# Editing a nanobody against a GntR-type helix-turn-helix protein

An arginine projects from a helix of this target, an HTH gntR-type domain-containing protein from the Terrabacteria group. The starting nanobody surrounded it with an aspartate, an asparagine and aromatic rings.

Target, possibly one domain of the protein: MSGTVHPDNKPLFIQIKEKIEDQIVNDLLLEGEQVPSTTQLSQFYKINHITVLKGINLLVDAGLIYKKRGVGMFVAEGAKEMLLRTRKSAFAEHYVVPMVQEADKLGLSTDELFQIITQLKGSDPHES

Starting nanobody: QVKLEESGGGLVQAGGSLRLSCAASGSTSSLLSMGWFRQAPGKEREFVADINSKFGITYYADSVKGRFTIYRDNYKNTVYLQMNSLKPEDTAVYYCNATLRIYYTPYWGQGTQVTVSS

Backbone model:
């Protein structure tokens, strides 16, 4: 993952939250592993402690990480599954709904659309 | 904030049915999804079923497909889990879950016990 964050359309504390989530989803932070401390994250991303803590608290409130008093923060059991389930639901809204709406505009039937999807998921982009 | 109120748990014989309910209140216009997880004693919490709040698209764990049905009443911001053909291995605390569209913030109910006797 990138070692810097940049000002963009998202608040910095959301960017911190998402970077940790991506590490969990991509198996760079495994369930039960220790999450970098607020100080380490602040130094690494060059963001003040209060902003990092705000992002961390979102992860704690979501049950994706937990704190052990006097030890540190750790990835919760089931965190990856929870994140993937959420991403599947968002996938439908962000990608499938627009696809279906465009298909309706083009007069593609459900059967025609299903045939396209089946061919694509059956394809191996590494075959030549 | 979202508040979740669960009901419908209880004791049932194997082969029987139960319906769980979860009513969401508060800032519900931004919900992405609502659904159910369960946790049996000594086991990890596991996904059961989920329904997309806007489009009603459903997802099920393989262990419950064909036996459980999730559905919603969008007017009341309530989701239901119809559990049929119950087995002793369905015994668990069932937790309602709601996820906001923005930042995917989850909310959890307090859980309701389902016990399936042989």
């Amino acid at each position: 993952m990138s070692g810097t964050v940049h000002p963009d359309n998202k608040p910095l504390f959301i960017q911190i939250k998402e970077k940790i989530e991506d590490q969990i989803v991509n198996d760079l932070l495994l369930e039960g592993e220790q999450v970098p401390s607020t100080t380490q994250l602040s130094q690494f991303y060059k963001i003040n402690h209060i902003t990092v803590l705000k992002g961390i608290n979102l992860l704690v409130d979501a049950g994706l990480i937990y704190k052990k008093r006097g030890v540190g923060m750790f990835v919760a059991e089931g965190a990856k599954e929870m994140l993937l389930r959420t991403r599947k639901s968002a996938f439908a809204e962000h990608y499938v709904v627009p696809m279906v709406q465009e298909a309706d505009k083009l007069g593609l039937s459900t059967d025609e659309l299903f045939q396209i999807i089946t061919q694509l998921k059956g394809s191996d982009p590494h075959e030549s | 904030q979202v508040k979740l109120e669960e009901s419908g748990g209880g004791l049932v014989q194997a082969g029987g049915s139960l319906r769980l309910s979860c009513a969401a209140s508060g800032s519900t216009s931004s919900l992405l999804s609502m659904g159910w997880f369960r946790q049996a004693p000594g086991k990890e919490r596991e996904f059961v079923a989920d329904i997309n709040s806007k489009f009603g698209i459903t997802y099920y764990a393989d262990s419950v497909k064909g036996r459980f049905t999730i559905y919603r009443d969008n007017y009341k911001n309530t989701v239901y889990l119809q559990m049929n053909s119950l087995k002793p291995e369905d015994t668990a605390v069932y937790y309602c879950n709601a996820t906001l569209r923005i930042y995917y913030t989850p909310y959890w109910g307090q859980g309701t016990q389902v016990t399936v006797s042989s």

Numbering runs sequentially along each chain, not by an antibody scheme. The arginine is the target's R85. Every structure and binding outcome here was predicted, and none was measured.

## L32E

With L32E, predicted affinity fell relative to the starting design. The binder's L32, in CDR1, had rested against the target's S89 and A90, whereas the glutamate design could not be placed reliably. A carboxylate probably suited this snug site poorly, especially near the target's acidic E93.

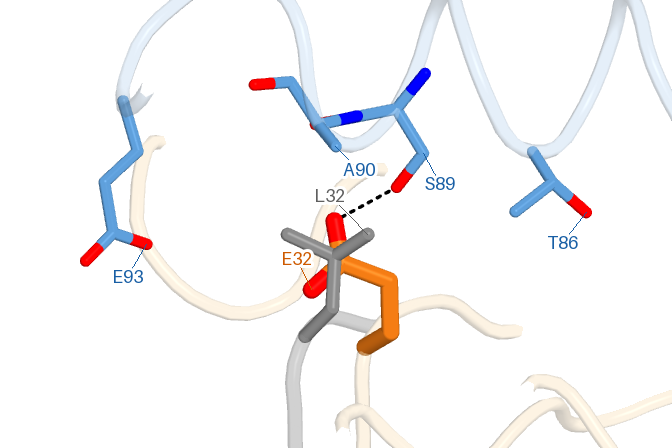
L32E beside target T86, S89, A90 and E93, with the old side chain gray, the new one orange and target residues blue. These views use one predicted model apiece and draw its polar contacts as dashes; a bond that most other predictions lack is treated as absent in the text.

## N52S + Y104A

N52S + Y104A made a poorer predicted binder. In CDR2, N52 had grazed the target's S89 and E93, while Y104 in CDR3 had covered T86 and A90. The new binding mode was uncertain. Losing the ring may have cost packing, but neither edit was tested alone.

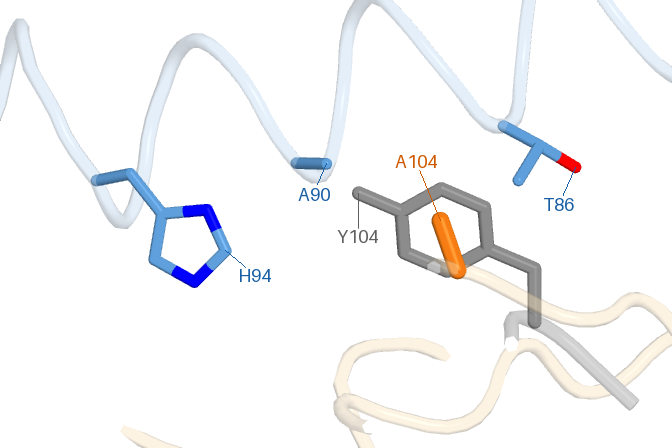
Y104A near target T86, A90 and H94.

## S33A

Predicted affinity held about level after S33A. The CDR1 serine had lightly touched the target's R85 and S89, and alanine still brushed S89. The binder's D50 and N52 gained hydrogen bonds to S89, while Y104 lost the target's A90. The serine hydroxyl seemed dispensable, but the starting design was kept.

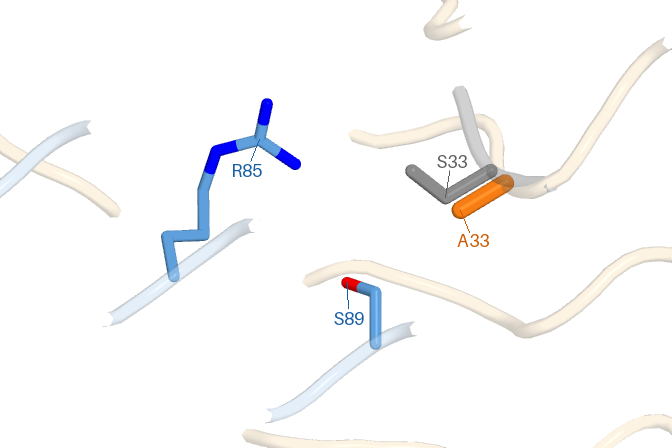
S33A beside target R85 and S89.

## N52Y + F55G

Predicted affinity fell sharply with N52Y + F55G. The binder's F55, in CDR2, had lain across the target's E93 and V97, and N52 had skimmed S89 and E93. No dependable complex emerged. Glycine removed a hydrophobic surface and tyrosine may have crowded its neighbors, so either could have been responsible.

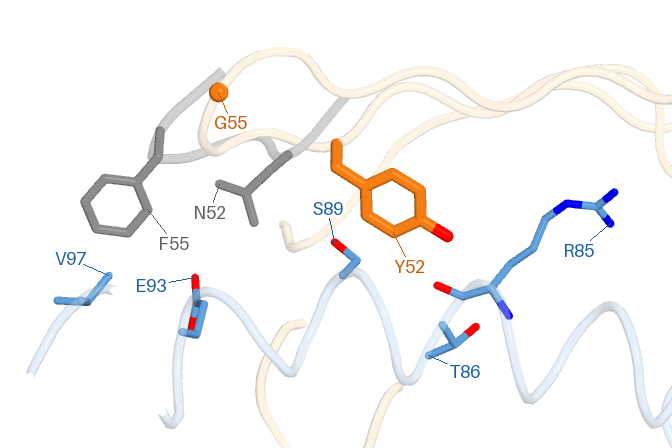
N52Y + F55G with target R85, T86, S89, E93 and V97.

## P106A

P106A gave a better predicted binder and became the best design so far. The CDR3 proline had contacted the target's A62 and M82; alanine kept only A62. Elsewhere, the binder's F37 gained contact with the target's M82, F47 with E81, and Y103 with K10. Removing the rigid proline ring may have let the loop and framework settle more comfortably.

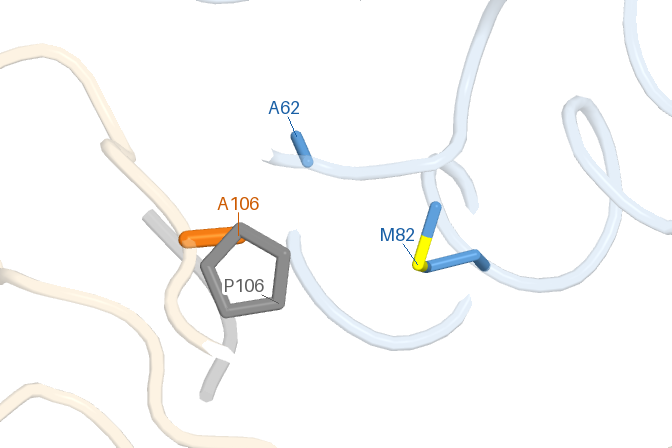
P106A beside target A62 and M82.

## L32G

L32G was a much poorer predicted binder than the P106A design. The binder's leucine had been nestled against the target's A90 and E93, and without it the placement became unreliable. Since glutamate had also lost ground here, leucine's nonpolar bulk probably mattered.

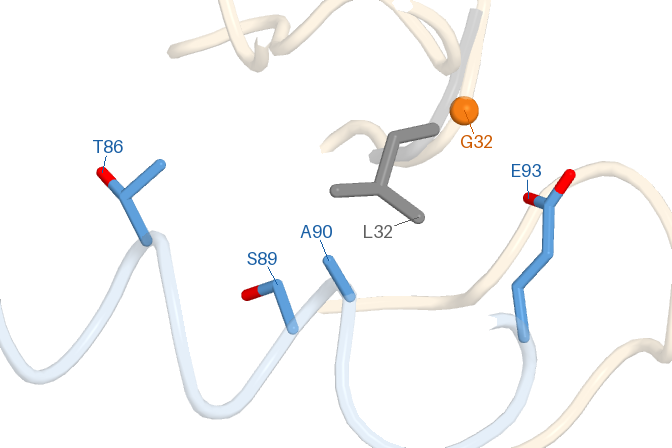
L32G near target T86, S89, A90 and E93.

## Y103F

Predicted affinity fell with Y103F. The CDR3 tyrosine had contacted the target's K10, P11 and I14, and its backbone had hydrogen-bonded to K17. Phenylalanine lay instead against F13, I14 and L58, without that bond. The binder's D50 and Y59 gained contacts, while F37, F47 and W108 lost some. Without its hydroxyl, the ring may have preferred a more hydrophobic spot, shifting the wider interface.

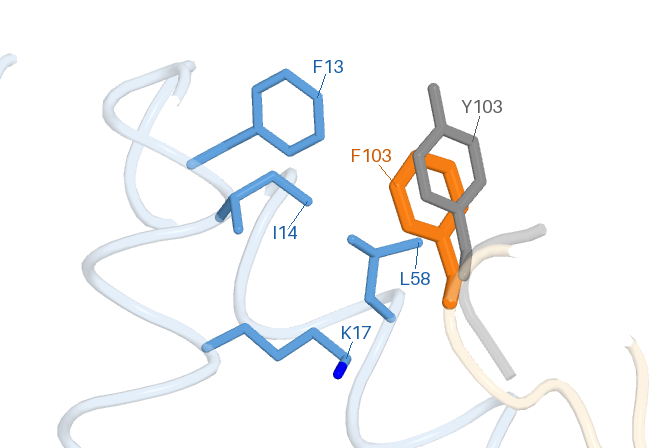
Y103F with target F13, I14, K17 and L58, the old binder overlaid on the new pose.

## N52L + T99V

N52L + T99V raised predicted affinity, and both edits were carried forward. In the best design so far, N52 had hydrogen-bonded to the target's S89 and E93; leucine replaced those bonds with packing against S89. At CDR3 position 99, valine only grazed the target's T86, as threonine had. Both edits lessened polarity, perhaps making the surface easier to bury, but their contributions were not separated.

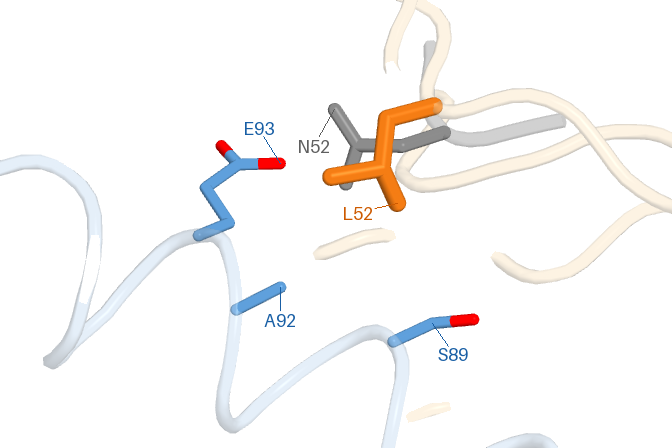
N52L beside target S89, A92 and E93.

## S33T + Y104H

A better predicted binder came from S33T + Y104H, which became the best design so far. Threonine kept the serine's faint contact with the target's S89. Histidine retained the tyrosine's contact with the target's T86 but lost A90. These contacts did not explain the gain, and it could not be assigned to either edit.

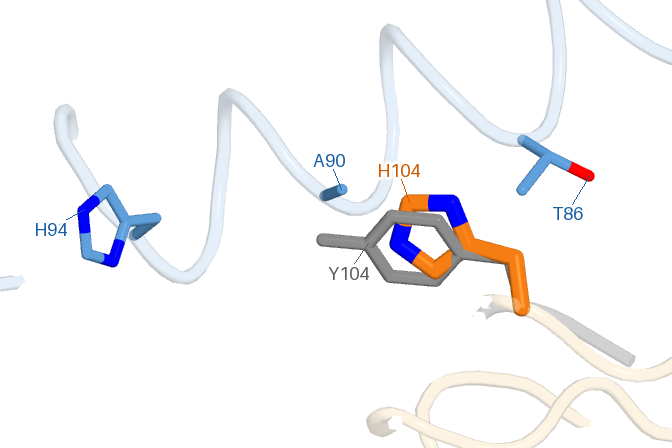
Y104H near target T86, A90 and H94.

## L32T + V99T

L32T + V99T sent predicted affinity steeply down, leaving no trustworthy pose. The binder's L32 had spanned the target's S89, A90 and E93, while V99 had merely brushed T86. Earlier designs had bound in the predictions with threonine at 99, so suspicion fell more on the lost leucine, although the pair could not prove it.

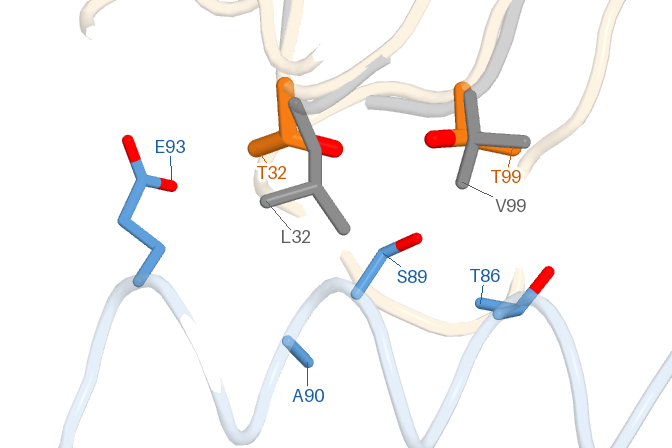
L32T + V99T overlaid on the earlier design's pose, with target T86, S89, A90 and E93.

## S30D

S30D left predicted affinity essentially unchanged and was not kept. Neither serine nor aspartate at this CDR1 position touched the target consistently, so the added charge probably faced solvent.

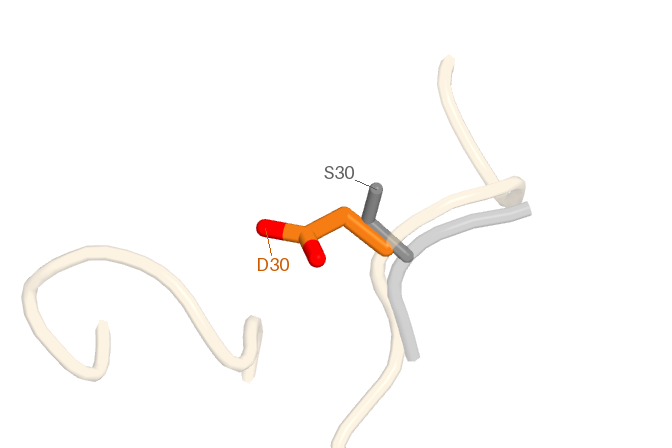
S30D, with no target residue close enough to be drawn.

## L52I

L52I was about as good a predicted binder as the best design so far. Leucine had by then been contacting the target's S89 and E93, and isoleucine kept only S89. The binder's R101 gained packing against E93, while E44 lost a hydrogen bond to the backbone of the target's G78. Either aliphatic shape seemed acceptable, and leucine stayed.

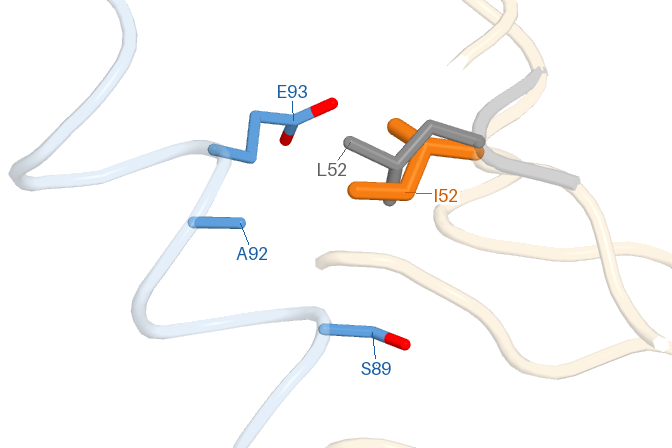
L52I beside target S89, A92 and E93.

## T105I

Predicted affinity rose with T105I, and the edit was carried forward. The CDR3 threonine had made no lasting contact, whereas isoleucine just reached the target's I14 and L58. A larger, nonpolar side chain plausibly suited these hydrophobic residues, though so light a touch may not have been the whole reason.

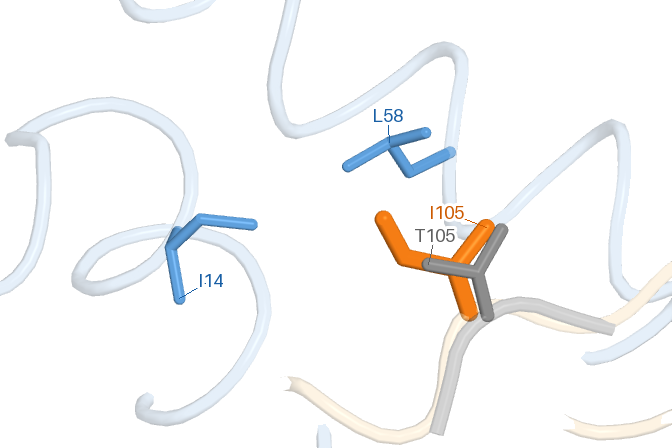
T105I beside target I14 and L58.

## V99L + Y103V

V99L + Y103V was a far poorer predicted binder. Leucine pressed more fully against the target's T86 than valine had, and the binder's I105 gained packing against L58. Valine at 103 kept the target's I14 and the backbone bond to K17, but lost K10 and P11. Y103F had lost those contacts too, suggesting that tyrosine's reach mattered, although crowding by L99 could not be excluded.

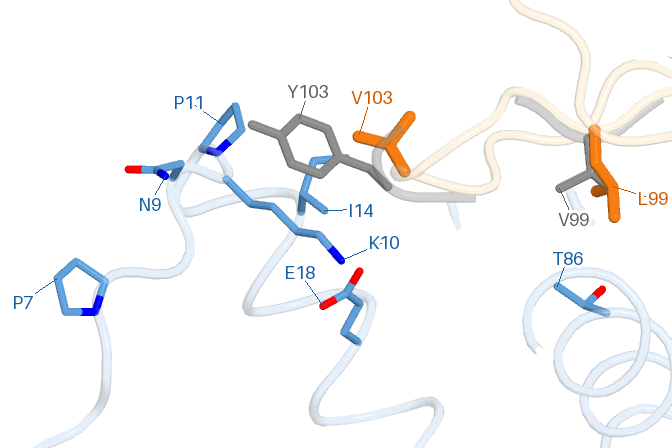
V99L + Y103V with target residues including K10, P11, I14 and T86.

## D50E + L52T

With D50E + L52T, predicted affinity fell. The binder's D50, in CDR2, had formed a salt bridge with the target's R85 and a hydrogen bond to S89. Glutamate kept the hydrogen bond and still touched R85, but lost the salt bridge; the binder's Y59 also left R85. Threonine gave up leucine's contact with S89 but hydrogen-bonded to the target's E93, as did the backbone of the binder's K54. The longer acid may have been misaligned with the arginine, though the edits were not separated.

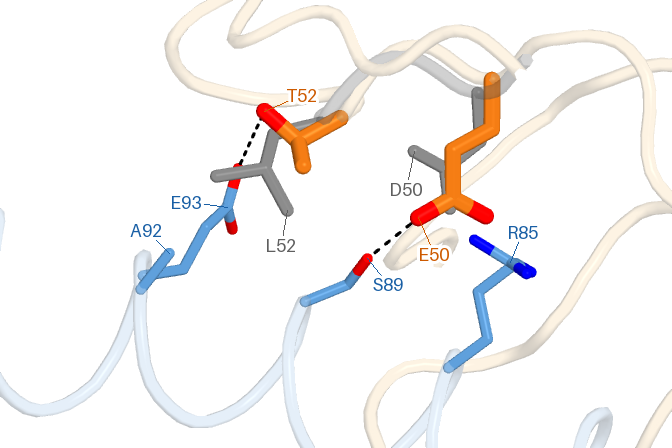
D50E + L52T with target R85, S89, A92 and E93.

## L32E + F55K

L32E + F55K caused a large fall in predicted affinity, and the binding mode became uncertain. The binder's L32 had covered the target's S89, A90 and E93, and F55 had covered E93 and V97. Both hydrophobic side chains became charged ones. Lysine might have paired with E93, but it did not rescue a design carrying L32E.

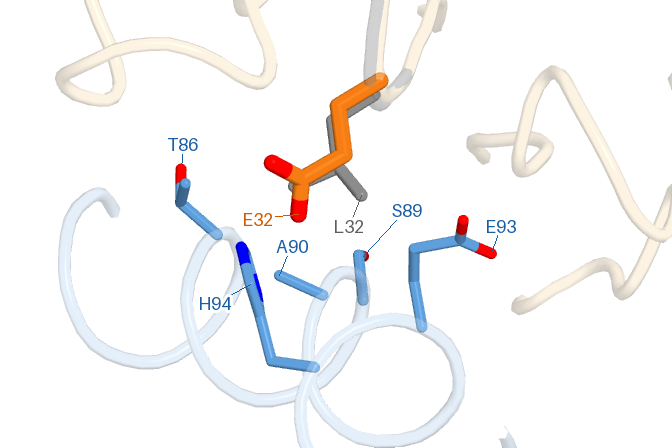
L32E near target T86, S89, A90, E93 and H94.

## The final design

The overall best design carried S33T + N52L + T99V + Y104H + T105I + P106A. It was a far better predicted binder than the start, with a confidently modelled interface.

Final nanobody: QVKLEESGGGLVQAGGSLRLSCAASGSTSSLLTMGWFRQAPGKEREFVADILSKFGITYYADSVKGRFTIYRDNYKNTVYLQMNSLKPEDTAVYYCNAVLRIYHIAYWGQGTQVTVSS

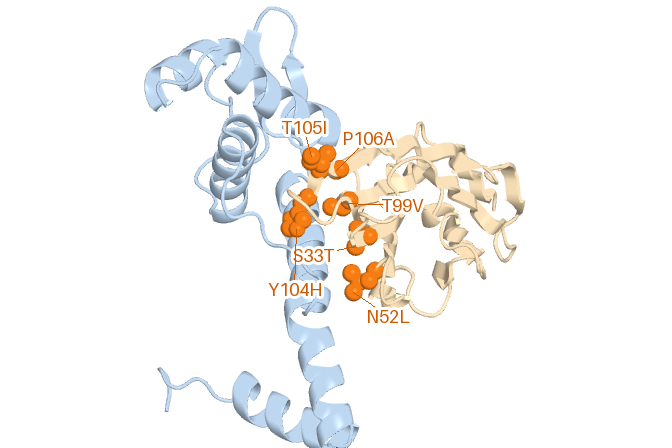
The final complex, with the target pale blue, the binder pale orange and side chains that differ from the start as orange spheres.

## What the target wants

Along the target helix running through R85 to V97, the predictions favor hydrophobic cover with well-placed charges. Leucine at binder position 32 covered S89, A90 and E93, and every design replacing it lost ground. Leucine or isoleucine suited 52. Phenylalanine at 55 and aspartate at 50, which paired with the target's R85, were retained, though each was replaced only alongside another edit. The binder's F47 and Y59 flanked R85, and R101 formed a salt bridge with E93, but none was varied.

In CDR3, the predictions favor tyrosine at 103 against the target's K10, P11 and I14, isoleucine at 105 near I14 and L58, and a small alanine at 106 against A62, beside the binder's W108. Valine at 99 and histidine at 104, both near the target's T86, arrived in favorable pairs.

The predictions argue against shrinking or charging position 32 and against replacing the tyrosine at 103. More tentatively, they disfavor removing the rings at 55 or 104 and lengthening the acid at 50.